# Fitting a helical minibinder to a Chloroflexota ferredoxin family protein

A phenylalanine stood out at this site, an aromatic ring carried on a target helix amid cysteines, histidines and charged side chains. The target was a ferredoxin family protein from Chloroflexota, possibly a single domain of it, and the binder was an 85-residue miniprotein.

Target sequence: MSARDDVLPGLEEKYQLYLGIPRHLIPWHPTIDPEKCVGCKECIKFCHDTVYAYDKDKRKVYVANPWHCQVYCQSCTHACNKDAITFPDRREVKARIRELRAQYPPA

Starting binder: MSELEELVKEFSDKEAKQVLEEIIEIMKKVGPDEESMEAIMELFNKKLSKFVKKKGRKEVKADFRLFHKFHEAMQDYFQKRILSS

The predicted pose of the binder on its target:
């Protein structure tokens, strides 16, 4: 089975795979609590991978490109003064990757 | 490794450089495998958190973009070595 055949359509090539696993199958990305977000846009400025975008109508930030987030990266939490950004439990994501590795062995 | 070392030169804060140099030295000592990669990424997150608490978010804000690029370069370093082994 080729991992390239299983990637998310429309996802830019640099974001398609994590160590040979289709990136979108790995549940690692930020979640923004809209009740805590004040729309300061510091996370947008921080993240070079354009994970975040600004919703002008709600005046809040949202996760526009979850699969652009680098697996295990959570440095953007330091950019948010309102603690609105959370990430999954690393242990659960690691366990999921191990399951996926059986289906997508490293090359 | 040269990409990581070049990125460190872009930081103006001397303490930030020292933190990242420590990480580079550890990276030279660990194997290129998924467990080491995950451990290094966790270490980076912990050291960045401590640095932000010490310096204050306002002072570190100027270097946030560089810290993100450094994380990307670390991941690229491991991925290339793991996939080429």
């Amino acid at each position: 089975m080729s991992a390239r055949d299983d990637v998310l359509p429309g996802l830019e090539e640099k974001y398609q795979l994590y160590l040979g696993i289709p990136r979108h199958l790995i549940p690692w990305h930020p979640t923004i609590d809209p009740e805590k977000c004040v729309g300061c846009k510091e996370c947008i400025k921080f993240c070079h991978d354009t994970v975040y975008a600004y919703d002008k109508d709600k005046r809040k930030v949202y996760v526009a490109n979850p699969w652009h987030c680098q697996v295990y990266c959570q440095s953007c939490t330091h950019a948010c003064n309102k603690d609105a950004i959370t990430f999954p439990d690393r242990r659960e994501v690691k366990a999921r990757i191990r399951e996926l590795r059986a289906q997508y062995p490293p090359a | 490794m040269s990409e990581l070392e070049e990125l460190v030169k872009e930081f103006s804060d001397k303490e930030a450089k020292q933190v990242l140099e420590e990480i580079i030295e550890i990276m030279k000592k660990v194997g290129p495998d998924e467990e080491s990669m995950e451990a290094i990424m966790e270490l980076f997150n912990k050291k960045l958190s401590k640095f932000v608490k010490k310096k204050g978010r306002k002072e570190v804000k100027a270097d946030f973009r560089l810290f993100h690029k450094f994380h990307e370069a670390m991941q690229d370093y491991f991925q290339k070595r793991i996939l080429s082994s």

All structures and effects on binding described here were computed by a model, not measured.

Two binder helices formed the starting interface. Helix 3 ran from the target's Tyr18 and Leu19, past Tyr72 and Arg90, to His78. Helix 4 returned across the target's Phe46, His48 and Gln70 to Leu19. Each trial made one change to the incumbent, the best design up to that point.

## Helix 4 along Phe46 and the His48 loop

Trial 1 changed the binder's histidine 68 to serine, and predicted binding was essentially unchanged. The histidine had rested against the target's Phe46, Cys47 and His48. Serine kept the Phe46 contact and hydrogen-bonded to both the side chain and the backbone of His48. Elsewhere, the binder's Glu72 and Gln79 gained hydrogen bonds, while Glu35 and Glu38 lost salt bridges to the target's Arg98 and Arg90. Gains and losses may have cancelled, and His68 stayed.

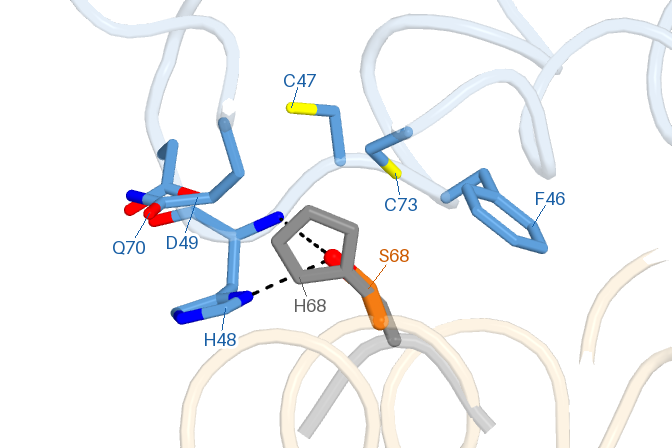
Histidine 68 to serine near target Phe46, Cys47 and His48, with the old side chain gray, the new one orange and target residues blue. In every panel, a dashed line is a polar contact in that particular model; only those that persist from model to model count as bonds in the text.

Trial 2 changed valine 60 to phenylalanine, which was predicted to be advantageous. Valine had made no steady contact with the target, whereas the longer ring reached Phe46, His78 and Ala79. The binder's Glu38, Asn45 and Phe64 also picked up contacts. Covering a patch of two rings and a methyl group probably buried useful nonpolar surface. This design became the incumbent.

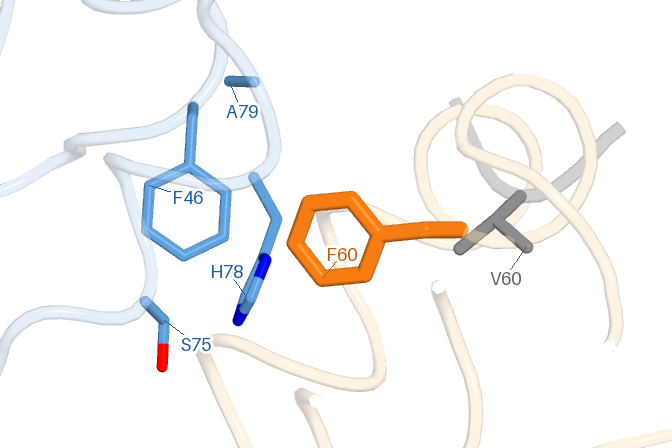
Valine 60 to phenylalanine, with target Phe46, Ser75, His78 and Ala79.

Trial 3 changed glutamate 72 to glutamine and was predicted to be tolerated, with no clear gain. The glutamate had lain near the target's Asp49, placing two negative charges together. The neutral amide hydrogen-bonded to Asp49 and leaned against Gln70. Although this looked like better chemistry, it did not displace the incumbent.

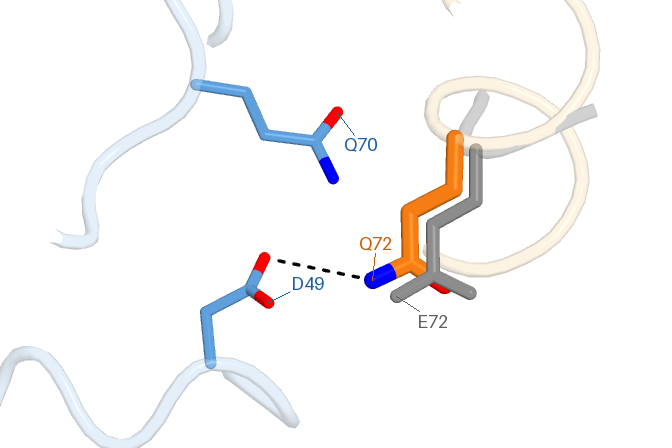
Glutamate 72 to glutamine, with target Asp49 and Gln70.

Trial 4 changed glutamate 72 to aspartate, leaving predicted binding about level. The shorter acid remained near the target's Asp49 and formed a hydrogen bond to Gln70, while the binder's Met37 and Phe60 lost touch with Tyr18 and Ala79, respectively. Since neither removing nor shifting the charge mattered much, the repulsion was probably weak, perhaps screened by water. Glu72 was retained.

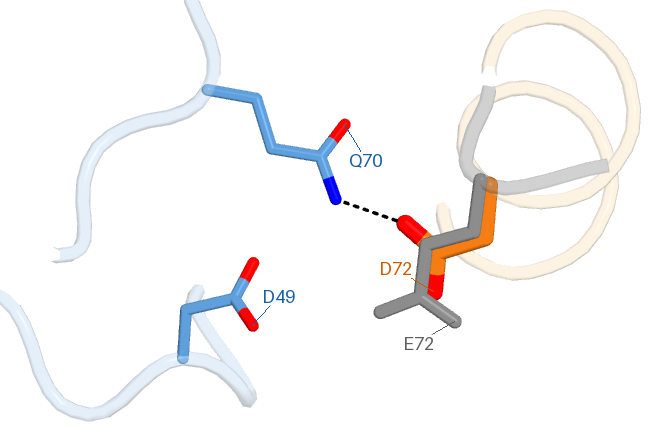
Glutamate 72 to aspartate, with target Asp49 and Gln70.

Trial 5 changed phenylalanine 64 to serine, and predicted binding was much stronger. The ring had touched the target's Lys45, Phe46 and Ala79, while serine touched only Phe46. A loss of contacts does not itself explain the gain. One possibility is crowding: binder positions 60 and 64 lay one helical turn apart, and two large rings may have competed for the same patch. Ser64 joined Phe60 in the incumbent.

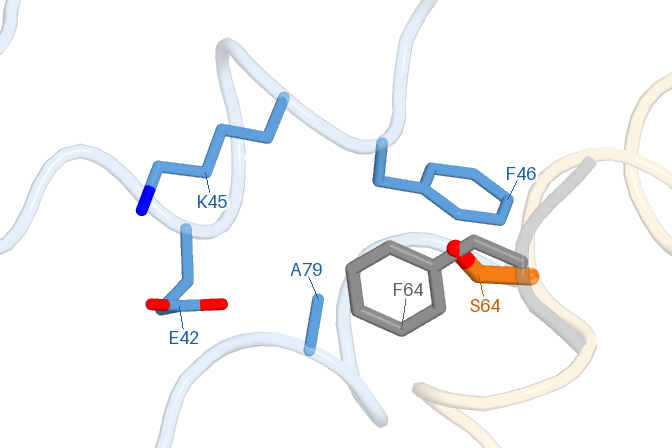
Phenylalanine 64 to serine, with target Glu42, Lys45, Phe46 and Ala79.

## Helix 3 from His78 back to Tyr18

Trial 6 changed lysine 50 to alanine, which was expected neither to help nor to hurt. Neither side chain had a lasting contact with the target, so the lost positive charge apparently had little part in the interface. Lys50 remained.

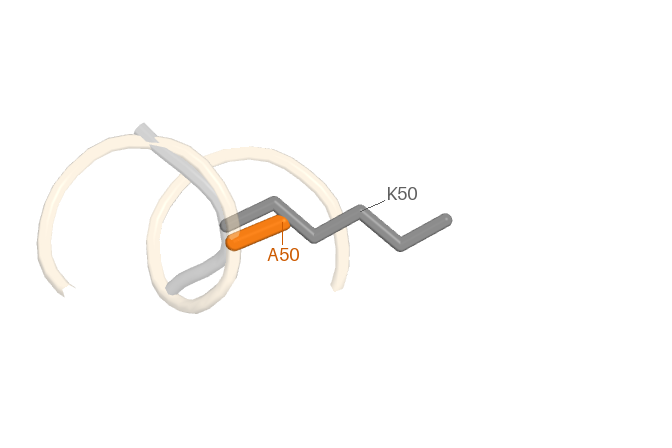
Lysine 50 to alanine, with no target residue near enough to be drawn.

Trial 7 changed serine 49 to alanine, and the two designs performed alike in silico. Both small side chains only grazed the target's His78. The hydroxyl seemed to contribute little, although it did hydrogen-bond to His78 in one model of the incumbent. Ser49 was kept.

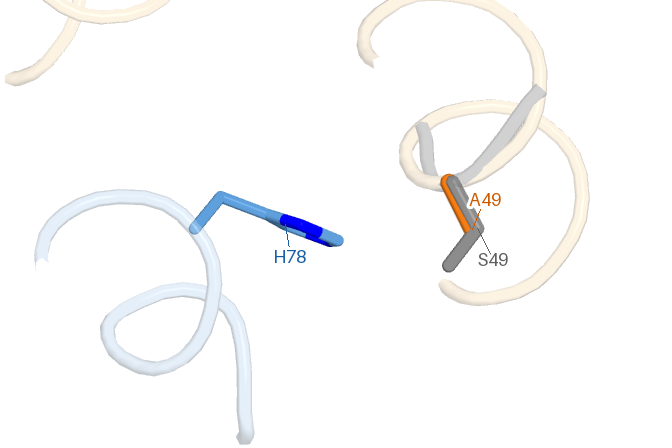
Serine 49 to alanine, with target His78.

Trial 8 changed methionine 41 to leucine, and predicted binding was improved. Both residues lay against the target's Tyr72, so the contacts offered no clear explanation. Leucine is branched and less flexible than methionine, and may have presented a better-defined nonpolar surface to the ring. Leu41 was carried forward with Phe60 and Ser64.

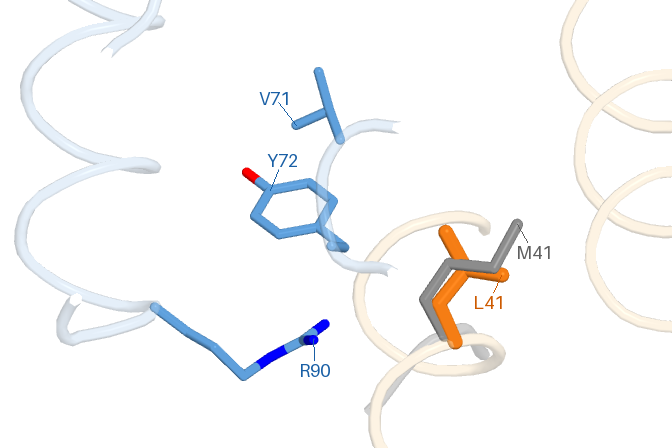
Methionine 41 to leucine, with target Val71, Tyr72 and Arg90.

Trial 9 changed methionine 37 to isoleucine, and the variant underperformed the incumbent in silico. Methionine had nestled against the target's Tyr18, which isoleucine scarcely reached. The binder's Glu35 also lost its salt bridge to Lys94, though Lys61 gained one to the target's Glu42. This position probably needed methionine's reach, which a shorter side chain, branched close to the backbone, could not supply. Met37 stayed.

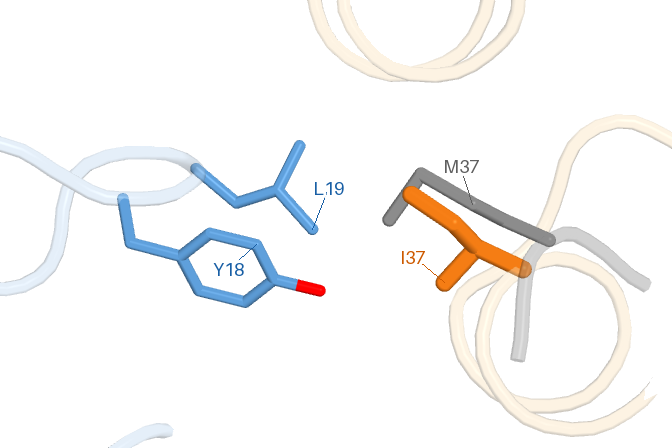
Methionine 37 to isoleucine, with target Tyr18 and Leu19.

## The middle of helix 4, facing His48 and Phe46

Trial 10 changed arginine 65 to lysine, with no appreciable shift in predicted binding. Arginine had both lain against the target's His48 and hydrogen-bonded to it. Lysine preserved the packing without the bond, suggesting that the bond was dispensable. The incumbent kept Arg65.

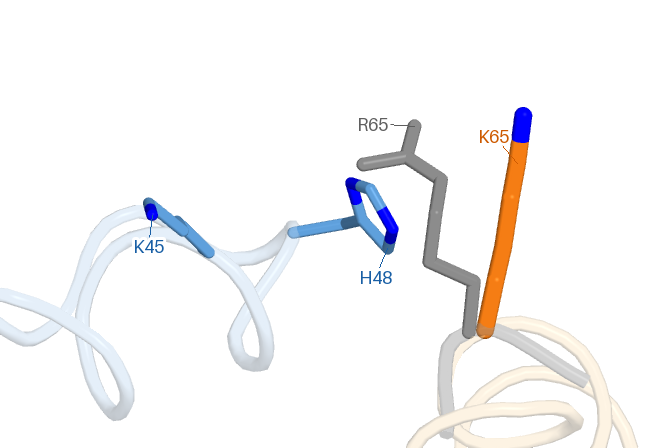
Arginine 65 to lysine, with target Lys45 and His48.

Trial 11 changed phenylalanine 60 to valine, which was predicted to be damaging. The ring had covered the target's Phe46, His78 and Ala79, but valine merely brushed the first two. This reversal agreed with trial 2 and showed that the model preferred the ring with either phenylalanine or serine at binder position 64. Phe60 remained.

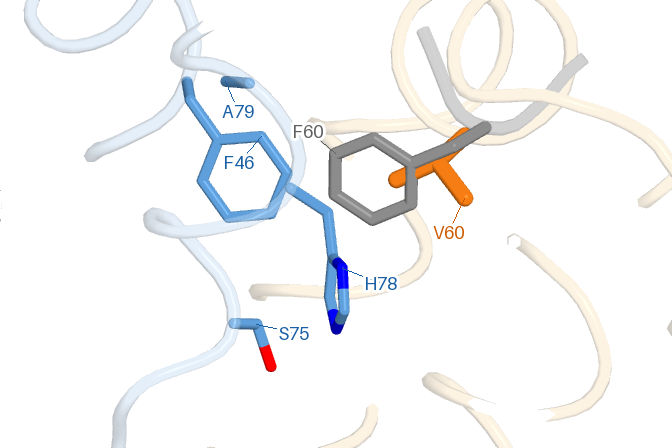
Phenylalanine 60 to valine, with target Phe46, Ser75, His78 and Ala79.

Trial 12 changed phenylalanine 67 to histidine, and predicted binding was weaker. The phenylalanine had no steady target contact, and histidine made only a glancing one with Phe46, so interface contacts did not account for the loss. Phe67 may have supported the binder's own helical packing, a role less suited to a polar ring. It was retained.

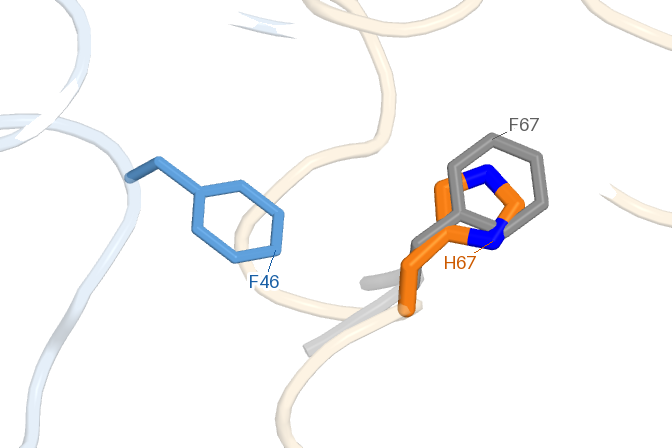
Phenylalanine 67 to histidine, with target Phe46.

## The ends of helix 4 and the Phe46 patch between them

Trial 13 changed glutamine 75 to isoleucine, which was expected to hurt. The glutamine had hydrogen-bonded to the backbone of the target's Val71. Isoleucine touched Gln70 instead, but its hydrocarbon side chain could not make that bond. Depriving a backbone group of its polar partner probably cost more than the new packing returned. Gln75 stayed.

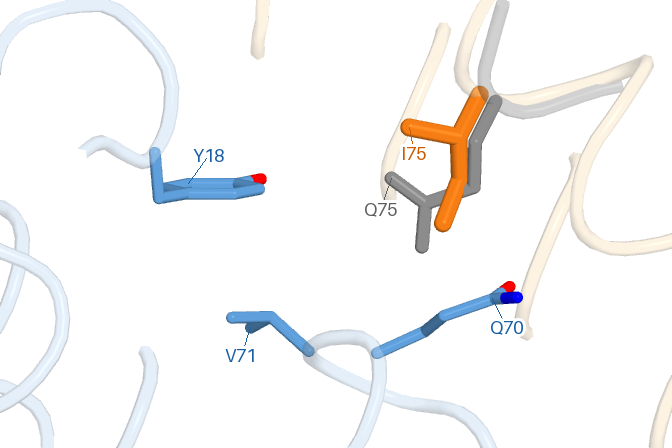
Glutamine 75 to isoleucine, with target Tyr18, Gln70 and Val71.

Trial 14 changed leucine 83 to phenylalanine, and predicted binding was reduced. Leucine had sat against the target's Leu19 and Ala107. The ring kept Leu19 but exchanged Ala107 for Pro106, and the binder's Ile82 lost its contact with Leu19 as Met37 gained one. The extra bulk may have disturbed this small nonpolar cluster. Leu83 was kept.

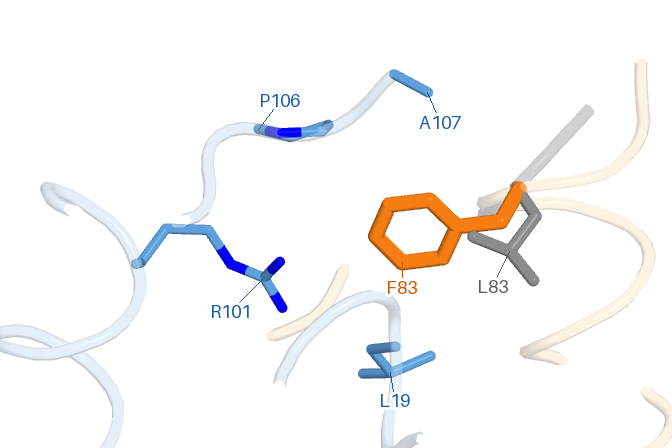
Leucine 83 to phenylalanine, with target Leu19, Arg101, Pro106 and Ala107.

Trial 15 changed arginine 57 to leucine, and predicted binding was far weaker. Arginine had lain along the target's His78, hydrogen-bonded to the Cys80 backbone and formed a salt bridge with Asp83. Leucine only skimmed His78 and Asn81. The binder's Lys61 also lost its packing against Ala79 and its hydrogen bonds to the Ala79 backbone and Asn81. Arginine's length, charge and hydrogen-bond donors appeared to hold a whole polar network together, and Arg57 remained.

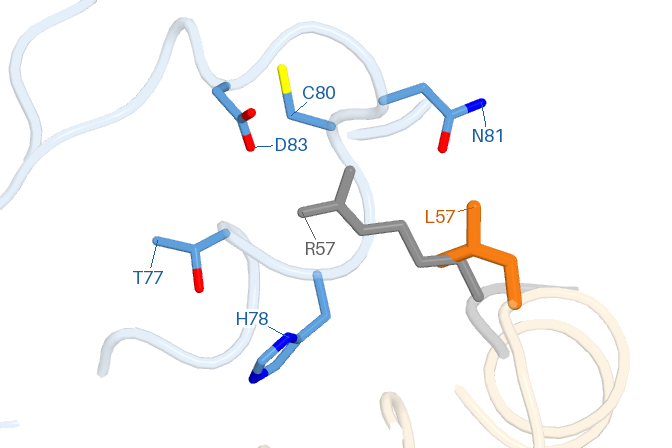
Arginine 57 to leucine, with target Thr77, His78, Cys80, Asn81 and Asp83.

Trial 16 changed serine 64 to alanine and was predicted to be tolerated, without an advantage. Both residues touched the target's Phe46. The binder's Lys61 gained a salt bridge to the target's Glu42, while Arg65 lost its hydrogen bond to His48. The tie suggested that the gain in trial 5 came from small size rather than from the hydroxyl. Ser64 stayed.

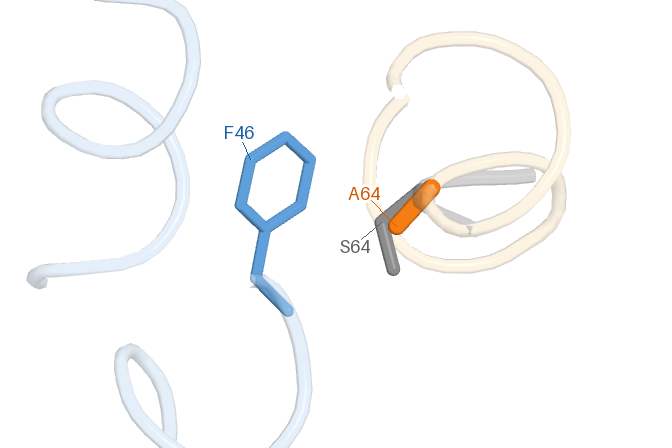
Serine 64 to alanine, with target Phe46.

## The interface as a whole

The best design was the incumbent from trial 8, carrying valine 60 to phenylalanine, phenylalanine 64 to serine and methionine 41 to leucine. Its predicted binding was far stronger than that of the starting binder, and its interface was modelled with confidence.

Final binder: MSELEELVKEFSDKEAKQVLEEIIEIMKKVGPDEESMEAILELFNKKLSKFVKKKGRKEFKADSRLFHKFHEAMQDYFQKRILSS

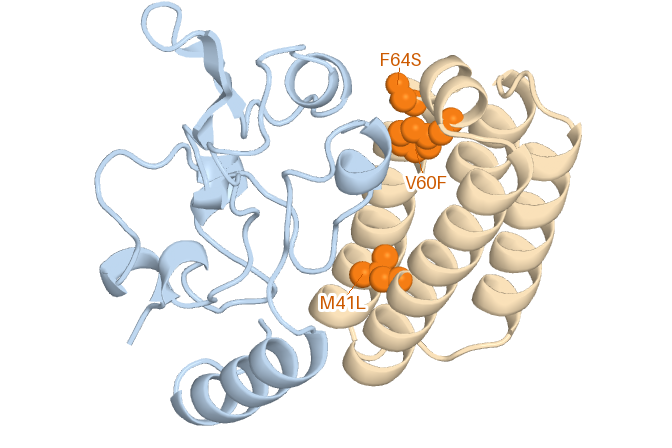
The final complex, with the target pale blue, the binder pale orange and the side chains that differ from the start as orange spheres.

Around the target's Phe46, His78 and Ala79, the predictions favored an aromatic ring at binder position 60 and a small residue, serine or alanine, at 64. They favored Arg57 for the target's Cys80 backbone and Asp83, and Gln75 for the Val71 backbone. Among the nonpolar contacts, they preferred Leu41 against the target's Tyr72, the long Met37 against Tyr18, and Leu83 against Leu19. The binder's Glu34, Glu35, Glu38 and Glu42 paired with the target's Arg90, Lys94, Arg98 and Arg101, but were never varied. Binder positions 49, 50, 65, 68 and 72 accepted the alternatives tried.

The predictions argued against phenylalanine at 64 alongside Phe60, extra bulk at 83, shorter branched side chains at 37 or 60, and a polar ring at 67. They also disfavored hydrocarbon side chains at 57 and 75, where the target's backbone offered hydrogen bonds.